The target is a bacterial four helix bundle protein.

Target sequence: MKYQRFEDLPVWKASANLAQAMFEFTECDLFRRHLGFRDQMERAVLSISNNIAEGFERGSNNELLAYLYIARGSAGEVRSMLRILEFWQKFSGYKPQIAELRKNTELISRQLHGWIEQVKRSGFRGQRHLNVVKPPKPLRHPAEQQKSSPER

Starting binder sequence: MTIEDLRDMIKPLLARIKHYEEEVADEAEEIAELEAKLEDDDTSDEEKEEYRERIARLRRLMRLEKGEIKQETRLVEKFEKEIEELENQ

Co-folded model of the target and the binder:
Amino acid sequence: MKYQRFEDLPVWKASANLAQAMFEFTECDLFRRHLGFRDQMERAVLSISNNIAEGFERGSNNELLAYLYIARGSAGEVRSMLRILEFWQKFSGYKPQIAELRKNTELISRQLHGWIEQVKRSGFRGQRHLNVVKPPKPLRHPAEQQKSSPER
Amino acid sequence: MTIEDLRDMIKPLLARIKHYEEEVADEAEEIAELEAKLEDDDTSDEEKEEYRERIARLRRLMRLEKGEIKQETRLVEKFEKEIEELENQ
């Protein structure tokens, strides 16, 4: 099925869900003395979904690629900040939540990488308006590949 | 990727960088005006506190915008390097 709106893109949905989960996490009191760090993390996570949406609305694959590169860079920033929190004793009580946010960020980054490579290979100008190339499925983490769970 | 493809990707990034640079400049100018008001003896203590809070918020916004400029400038530099490599083939 062709994607007609950015809301239908699996990677956009994943990035929007990540942003919501991030804002819920950043409400914790530990950030009250680190407002600059919180602000940077919130900006970076929104930049992922916003740049996916802007790139989708552009009229050429080269413009789409520029915005996808920004989104992937922002995912890298989010992952970096989550790793800092993971090694920070102050946040040790939040390790499972931080790990889940990082896992989801890494999945989005892999989806963006695959989409960028697919667009670079295709060169289709006629598909950029209504027939956006589907992002490839993210590679599952090796530990996750050993299990398959029934879907809901 | 061709050189033309890379230039087409750079163009929207440069426009976005310029927009953020203009926002930072406007915010810096507002901060300077507010700082002058903090030095005015006719400004009440309540007004001074309000101005200090506004300055802090503007400085935080400027840091975020400078972060965007830095990220996008590095991406432009990456693409410019790729152009140079293609020109040297």
């Amino acid at each position: 099925m062709k994607y007609q709106r950015f809301e239908d893109l699996p990677v956009w949905k994943a990035s929007a869900n990540l942003a919501q989960a991030m804002f819920e996490f950043t409400e914790c009191d530990l950030f009250r003395r680190h407002l600059g760090f919180r602000d940077q993390m919130e900006r970076a996570v929104l930049s992922i979904s916003n740049n996916i949406a802007e790139g989708f609305e552009r009229g050429s694959n080269n413009e789409l690629l520029a915005y996808l590169y920004i989104a992937r860079g922002s995912a890298g920033e989010v992952r970096s900040m989550l790793r800092i929190l993971e090694f920070w004793q102050k946040f040790s009580g939040y390790k499972p939540q931080i790990a889940e946010l990082r896992k989801n960020t890494e999945l989005i980054s892999r989806q963006l990488h695959g989409w960028i490579e697919q667009v670079k290979r295709s060169g289709f100008r006629g598909q950029r308006h209504l027939n956006v190339v589907k992002p490839p499925k993210p590679l599952r983490h090796p530990a996750e590949q050993q299990k398959s769970s029934p879907e809901r | 990727m061709t050189i033309e493809d890379l230039r087409d990707m750079i163009k929207p990034l440069l426009a976005r960088i310029k927009h953020y640079e203009e926002e930072v400049a406007d915010e810096a100018e507002e901060i300077a005006e507010l700082e002058a008001k903090l030095e005015d003896d006719d400004t009440s203590d309540e007004e001074k506190e309000e101005y200090r809070e506004r300055i802090a918020r503007l400085r935080r916004l400027m840091r975020l915008e400078k972060g965007e400029i830095k990220q996008e400038t590095r991406l432009v530099e990456k693409f410019e390097k790729e152009i140079e490599e293609l020109e040297n083939q």

Every structure and every change in binding described here is a computational prediction, unconfirmed by measurement.

The first candidate carries K66R, in the binder's second helix, where K66 makes no steady contact with the target. The variant's predicted grip is no tighter or looser than before. The arginine finds no lasting partner either, so trading one positive side chain for another seems to matter little here. The starting design remains the baseline.

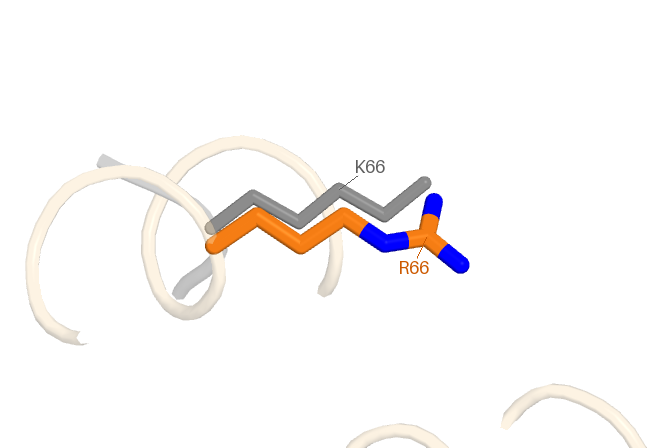
K66R, with the old side chain in gray and the new one in orange; target residues, blue in the close-ups, are too distant to be drawn here. Each close-up shows one of several predicted models, with close polar atoms joined by dashes; a bond that most other predictions lack is treated as absent in the text.

Next comes R16I+E65D. In the binder's first helix, R16 hydrogen bonds to target N51, forms a salt bridge with E54 and lies against Y67, while binder E65, in the second helix, has no steady partner. The pair is a large predicted loss for binding. No reliable bound arrangement emerges, and both mutations are dropped. I would suspect R16I, since isoleucine can make neither of arginine's polar interactions, but this candidate cannot separate the two changes.

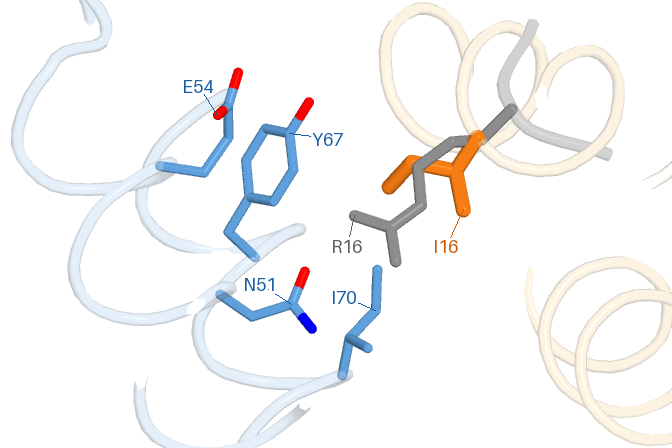
R16I, with target N51, E54, Y67 and I70.

E68A removes a glutamate in the binder's second helix that forms a salt bridge with target R43. This binder is predicted to underperform the baseline. It cannot be placed on the target with confidence, and since alanine has neither the charge nor the reach to engage R43, the ion pair probably helps hold the helix in position. E68 stays.

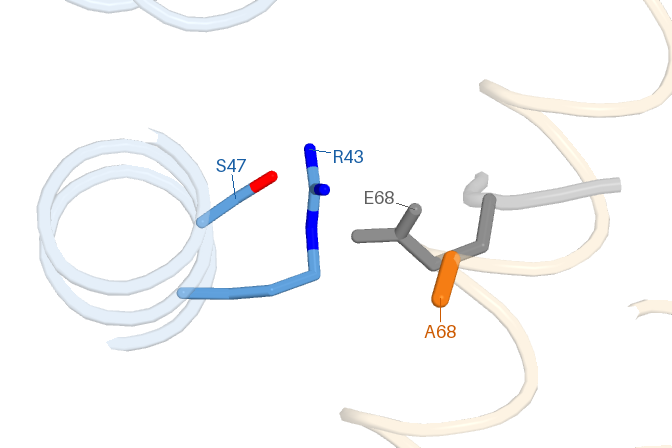
E68A, with target R43 and S47.

M9Q changes a first-helix methionine that rests against target N62, L65 and Y69. In the modelling, this form performs far worse than the baseline. No convincing complex forms, so the mutation is set aside. Glutamine is about as long as methionine, which points to polarity as the trouble: burying an amide against this largely nonpolar patch would cost it its hydrogen bonds to water.

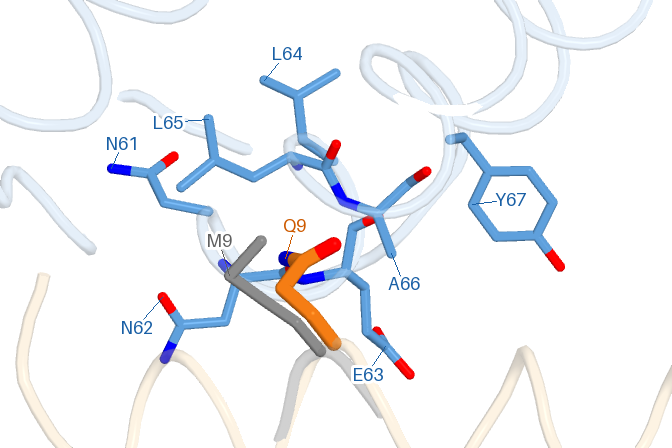
M9Q laid onto the earlier design's pose, with target residues including N62, L65 and A66.

M9I+L64G changes that same methionine along with binder L64, which lies against target D39 and R43 from the second helix. If both are introduced, binding is expected to stay about the same. I9 keeps N62 and L65 and touches A66 in place of Y69, while G64 only grazes R43. Binder P12 also meets target E63, and R16 reaches I70. A branched hydrophobic residue seems acceptable at position 9, although a gain at one site could be masking a loss at the other. Neither is kept.

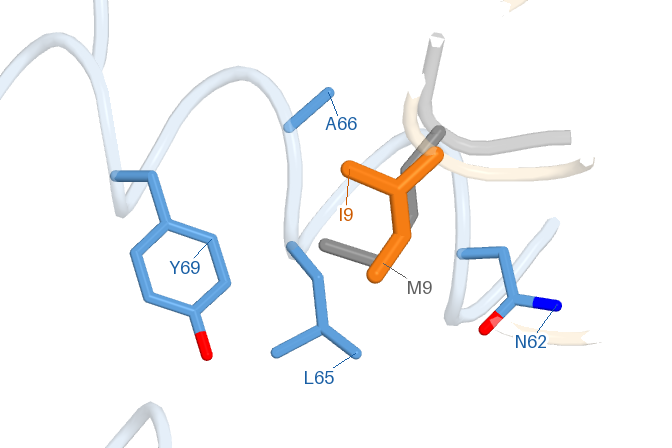
M9I, with target N62, L65, A66 and Y69.

E65D on its own shortens the second-helix glutamate that has no steady target contact. The variant's predicted grip is tighter than before. The aspartate has no steady partner either. Elsewhere, binder R16 gains contact with target I70, while the hydrogen bonds from binder D8 to target N62 and binder Q71 to target S74 disappear, so the contacts do not really explain the gain. E65D joins the baseline, and R16I looks all the more responsible for the earlier loss.

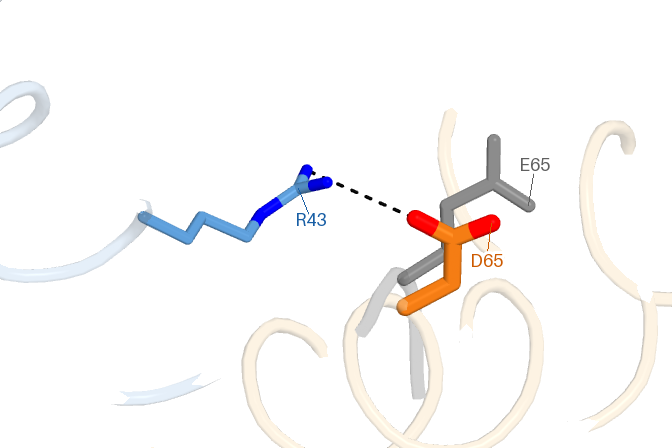
E65D, with target R43.

P12I replaces a proline in the binder's first helix that only brushes target A66 and Y67. It is a predicted gain for binding. The binder shifts, and I12 settles against target E63 and A66. Binder M1 now touches target K120, D8 recovers its hydrogen bond to N62, and R16 gains one to Y67. Isoleucine plausibly fits this spot more snugly, and it also restores the backbone NH that proline lacks, which may steady the helix. The mutation is carried forward.

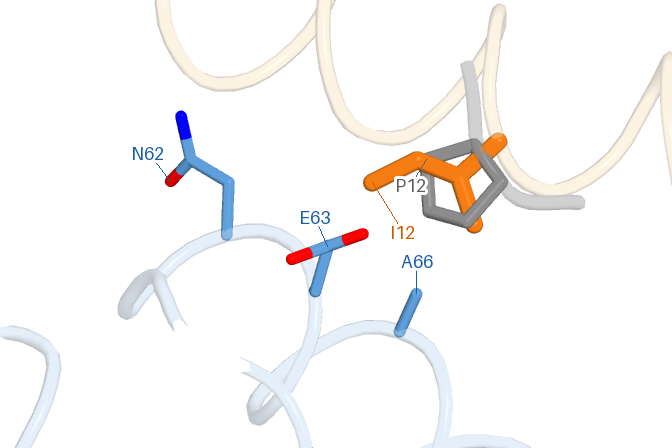
P12I, with the old binder laid onto the new pose and target N62, E63 and A66.

I12L+L75M alters that isoleucine, seated on target E63 and A66, together with binder L75, which covers target Y69 and I70 from the second helix. The binder carrying both is predicted to fall far short of the baseline. It has no dependable pose and is discarded. Both mutations preserve hydrophobic character, so shape may matter closely at one or both sites, but neither can be blamed individually.

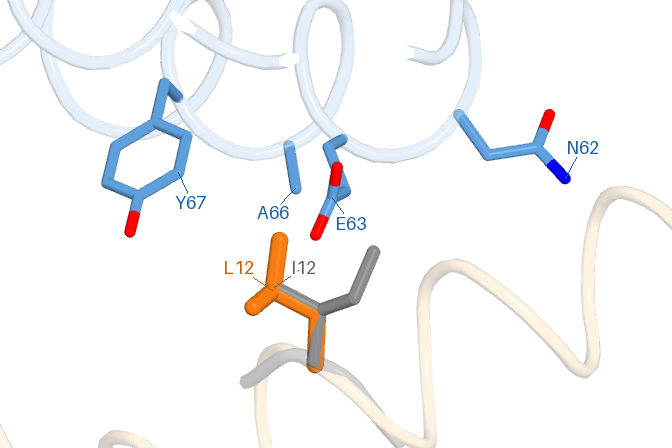
I12L, with target N62, E63, A66 and Y67.

E53Q neutralizes a glutamate in the binder's second helix that has no lasting contact with the target. The computed binding is on a par with the baseline. Glutamine makes no steady contact either, suggesting that this charge contributes little to recognition. E53 is retained.

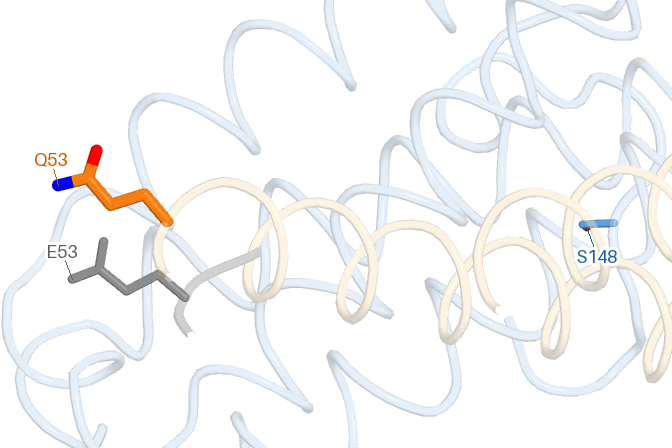
E53Q, with target S148.

F79L changes a phenylalanine, late in the binder's second helix, that packs against target Y69. With it introduced, binding is expected to weaken. The leucine hardly reaches Y69, and a new contact between binder M1 and target L65 apparently does not compensate. The broad phenyl ring probably covers the tyrosine in a way the smaller side chain cannot, so F79 stays.

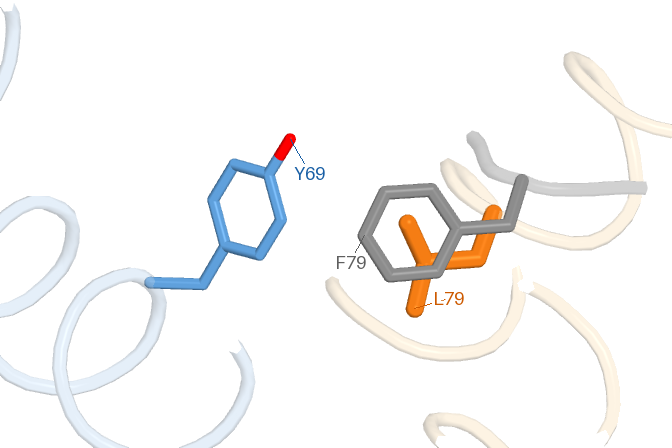
F79L, with target Y69.

L13D puts an aspartate in the binder's first helix where leucine lies against target I70. The variant's predicted hold on the target is much looser than before. No trustworthy pose is found, and the leucine is kept. The likely cost is twofold: a hydrophobic contact is lost, and a carboxylate is pushed against a side chain that cannot solvate it.

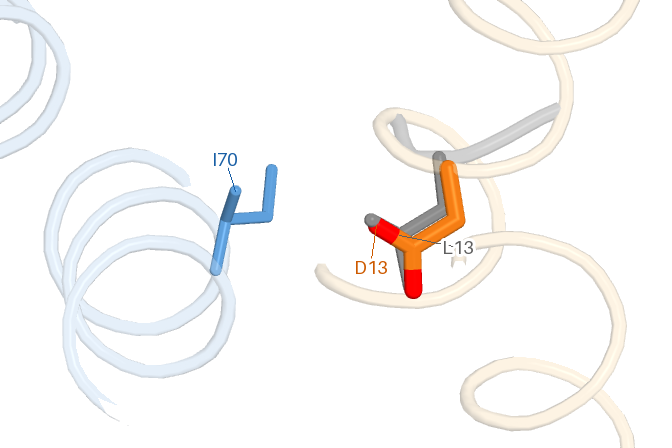
L13D laid onto the earlier design's pose, with target I70.

M1L changes the binder's N-terminal residue, which sits outside the helices and touches target K120. It is predicted to be binding-neutral. Leucine keeps that contact, though the pose shifts and binder L61, L64 and D65 lose interactions with target E144, H141 and R140, respectively. The last is a salt bridge that D65 has picked up in the current baseline. That these can go without a penalty suggests the target's C-terminal stretch is a secondary part of the site. M1 remains.

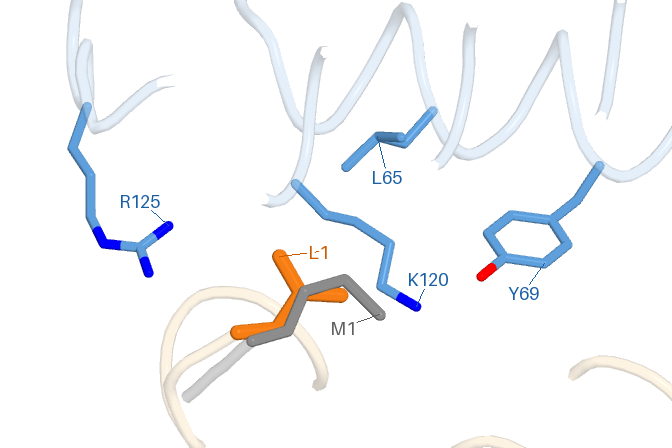
M1L, with target L65, Y69, K120 and R125.

R16Y returns to the first-helix arginine, which by now forms a salt bridge with target E54, hydrogen bonds to Y67 and rests on both Y67 and I70. This binder is predicted to underperform the baseline by a wide margin. Its placement is unreliable, and R16 stays. Tyrosine offers a packing surface and a hydroxyl but, like isoleucine, no positive charge, so the site seems to need a long, flexible cation that can reach E54.

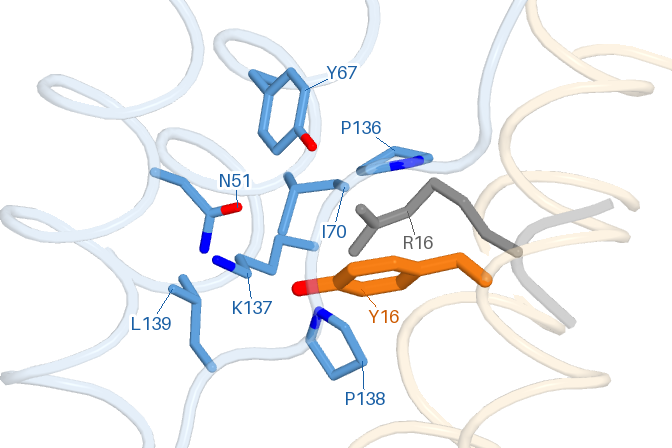
R16Y, with target residues including N51, Y67 and I70.

M9I+A15D makes two changes in the binder's first helix, where M9 currently contacts target N62 and L65, and A15 has no steady partner. Against the target, this form is modelled to perform better than the baseline. I9 keeps both contacts and adds A66, while D15 stays unengaged and the salt bridge from binder D65 to target R140 is lost. Closer packing at position 9 is tempting as an explanation, but M9I brought no net gain when paired with L64G, and the aspartate could act indirectly. The credit belongs to the pair, and both enter the baseline.

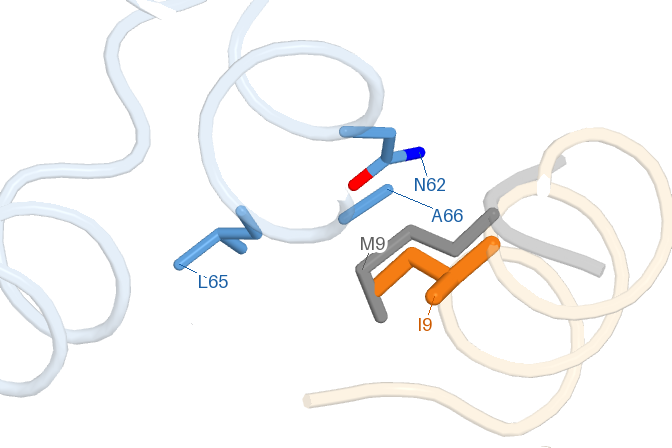
M9I, with target N62, L65 and A66.

E72L replaces a glutamate in the binder's second helix that leans on target I70. If leucine is introduced, binding is predicted to stay about the same. L72 also touches I70, while binder R16 loses its hydrogen bond to target Y67. Perhaps the glutamate's methylenes already supply the useful packing, or perhaps the lost bond offsets a small gain. The mutation is not adopted.

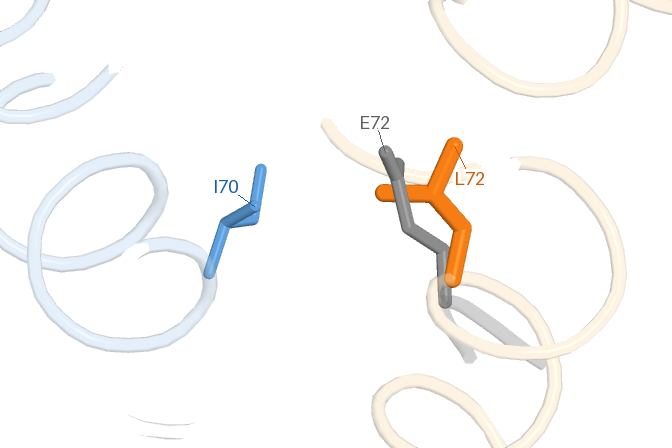
E72L, with target I70.

L64G, now alone, strips away the second-helix leucine that contacts target D39, R43 and H141. The variant's predicted grip is neither tighter nor looser than before. Glycine scarcely touches R43, but the pose shifts and binder R60 is relieved of a close approach to the like-charged target R38. That relief may offset the lost packing, or a leucine on such a polar surface may simply contribute little, which would also fit the neutral M9I+L64G result. The baseline keeps L64.

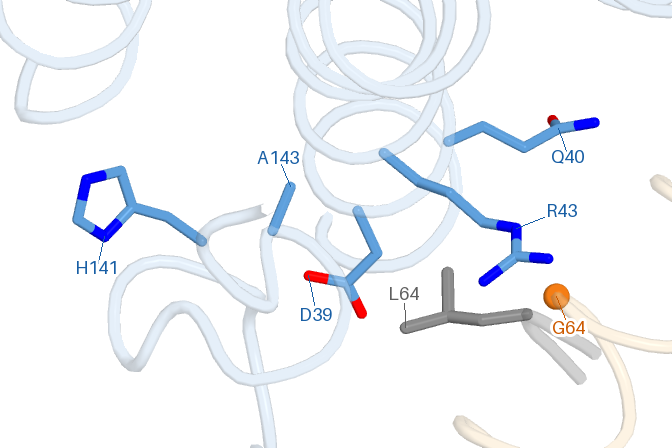
L64G, with target D39, Q40, R43, H141 and A143.

I9M+R63A restores methionine where binder I9 meets target N62, L65 and A66, and truncates binder R63, a second-helix residue that only skims target Q40. The combination is computed to be binding-neutral. M9 touches the same residues as the isoleucine, A63 remains marginal, and binder L64 gains contact with target Q40. Position 9 appears to accept either hydrophobic side chain, which is further reason not to credit M9I alone for the earlier gain. Neither mutation is kept.

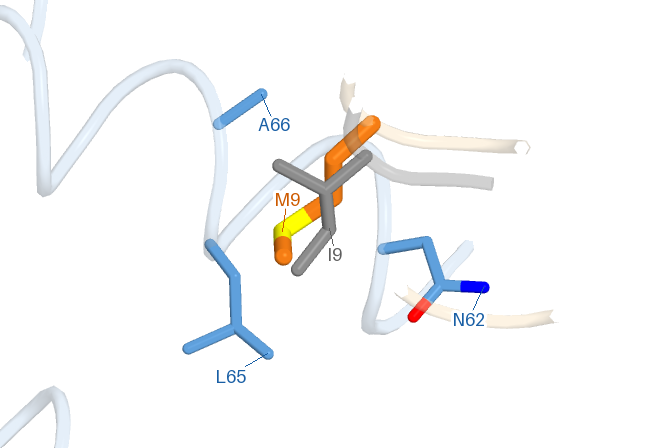
I9M, with target N62, L65 and A66.

The best design overall is therefore the starting binder with M9I+P12I+A15D+E65D. It is predicted to bind far better than the start, with a confidently modelled interface.

Final binder sequence: MTIEDLRDIIKILLDRIKHYEEEVADEAEEIAELEAKLEDDDTSDEEKEEYRERIARLRRLMRLDKGEIKQETRLVEKFEKEIEELENQ

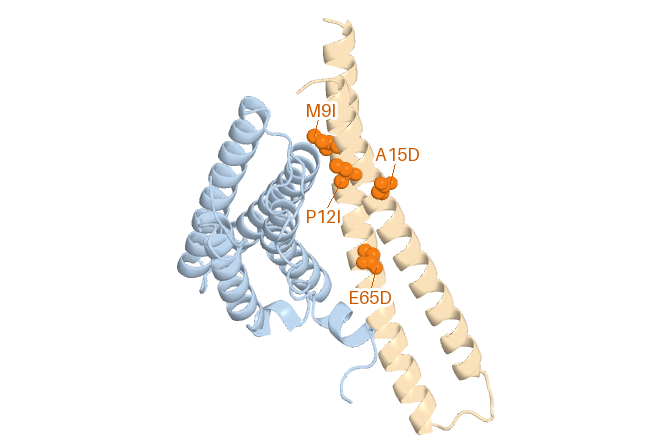
The final complex, with the target in pale blue, the binder in pale orange and the side chains that differ from the start as orange spheres.

What the predictions favor against this target is hydrophobic coverage of its helical face from N62 to I70, flanked by complementary charges. On the binder's first helix, that means isoleucine or methionine at position 9, isoleucine rather than proline at 12, and leucine at 13. On the second, it means the aromatic F79 against target Y69, with L75 best left in place over Y69 and I70. Binder R16 should keep its salt bridge to target E54, and binder E68 its salt bridge to target R43. Binder D5, D8 and Q71 add hydrogen bonds, though their importance is untested.

The aspartates at binder positions 15 and 65 belong to the favored design, without contacts that explain why, while positions 1, 53, 63, 64, 66 and 72 tolerate the substitutions tried. The predictions argue against polar or charged residues at 9 and 13, removing the charge at 16 or 68, shrinking the ring at 79, and assuming that conservative swaps such as I12L+L75M are harmless.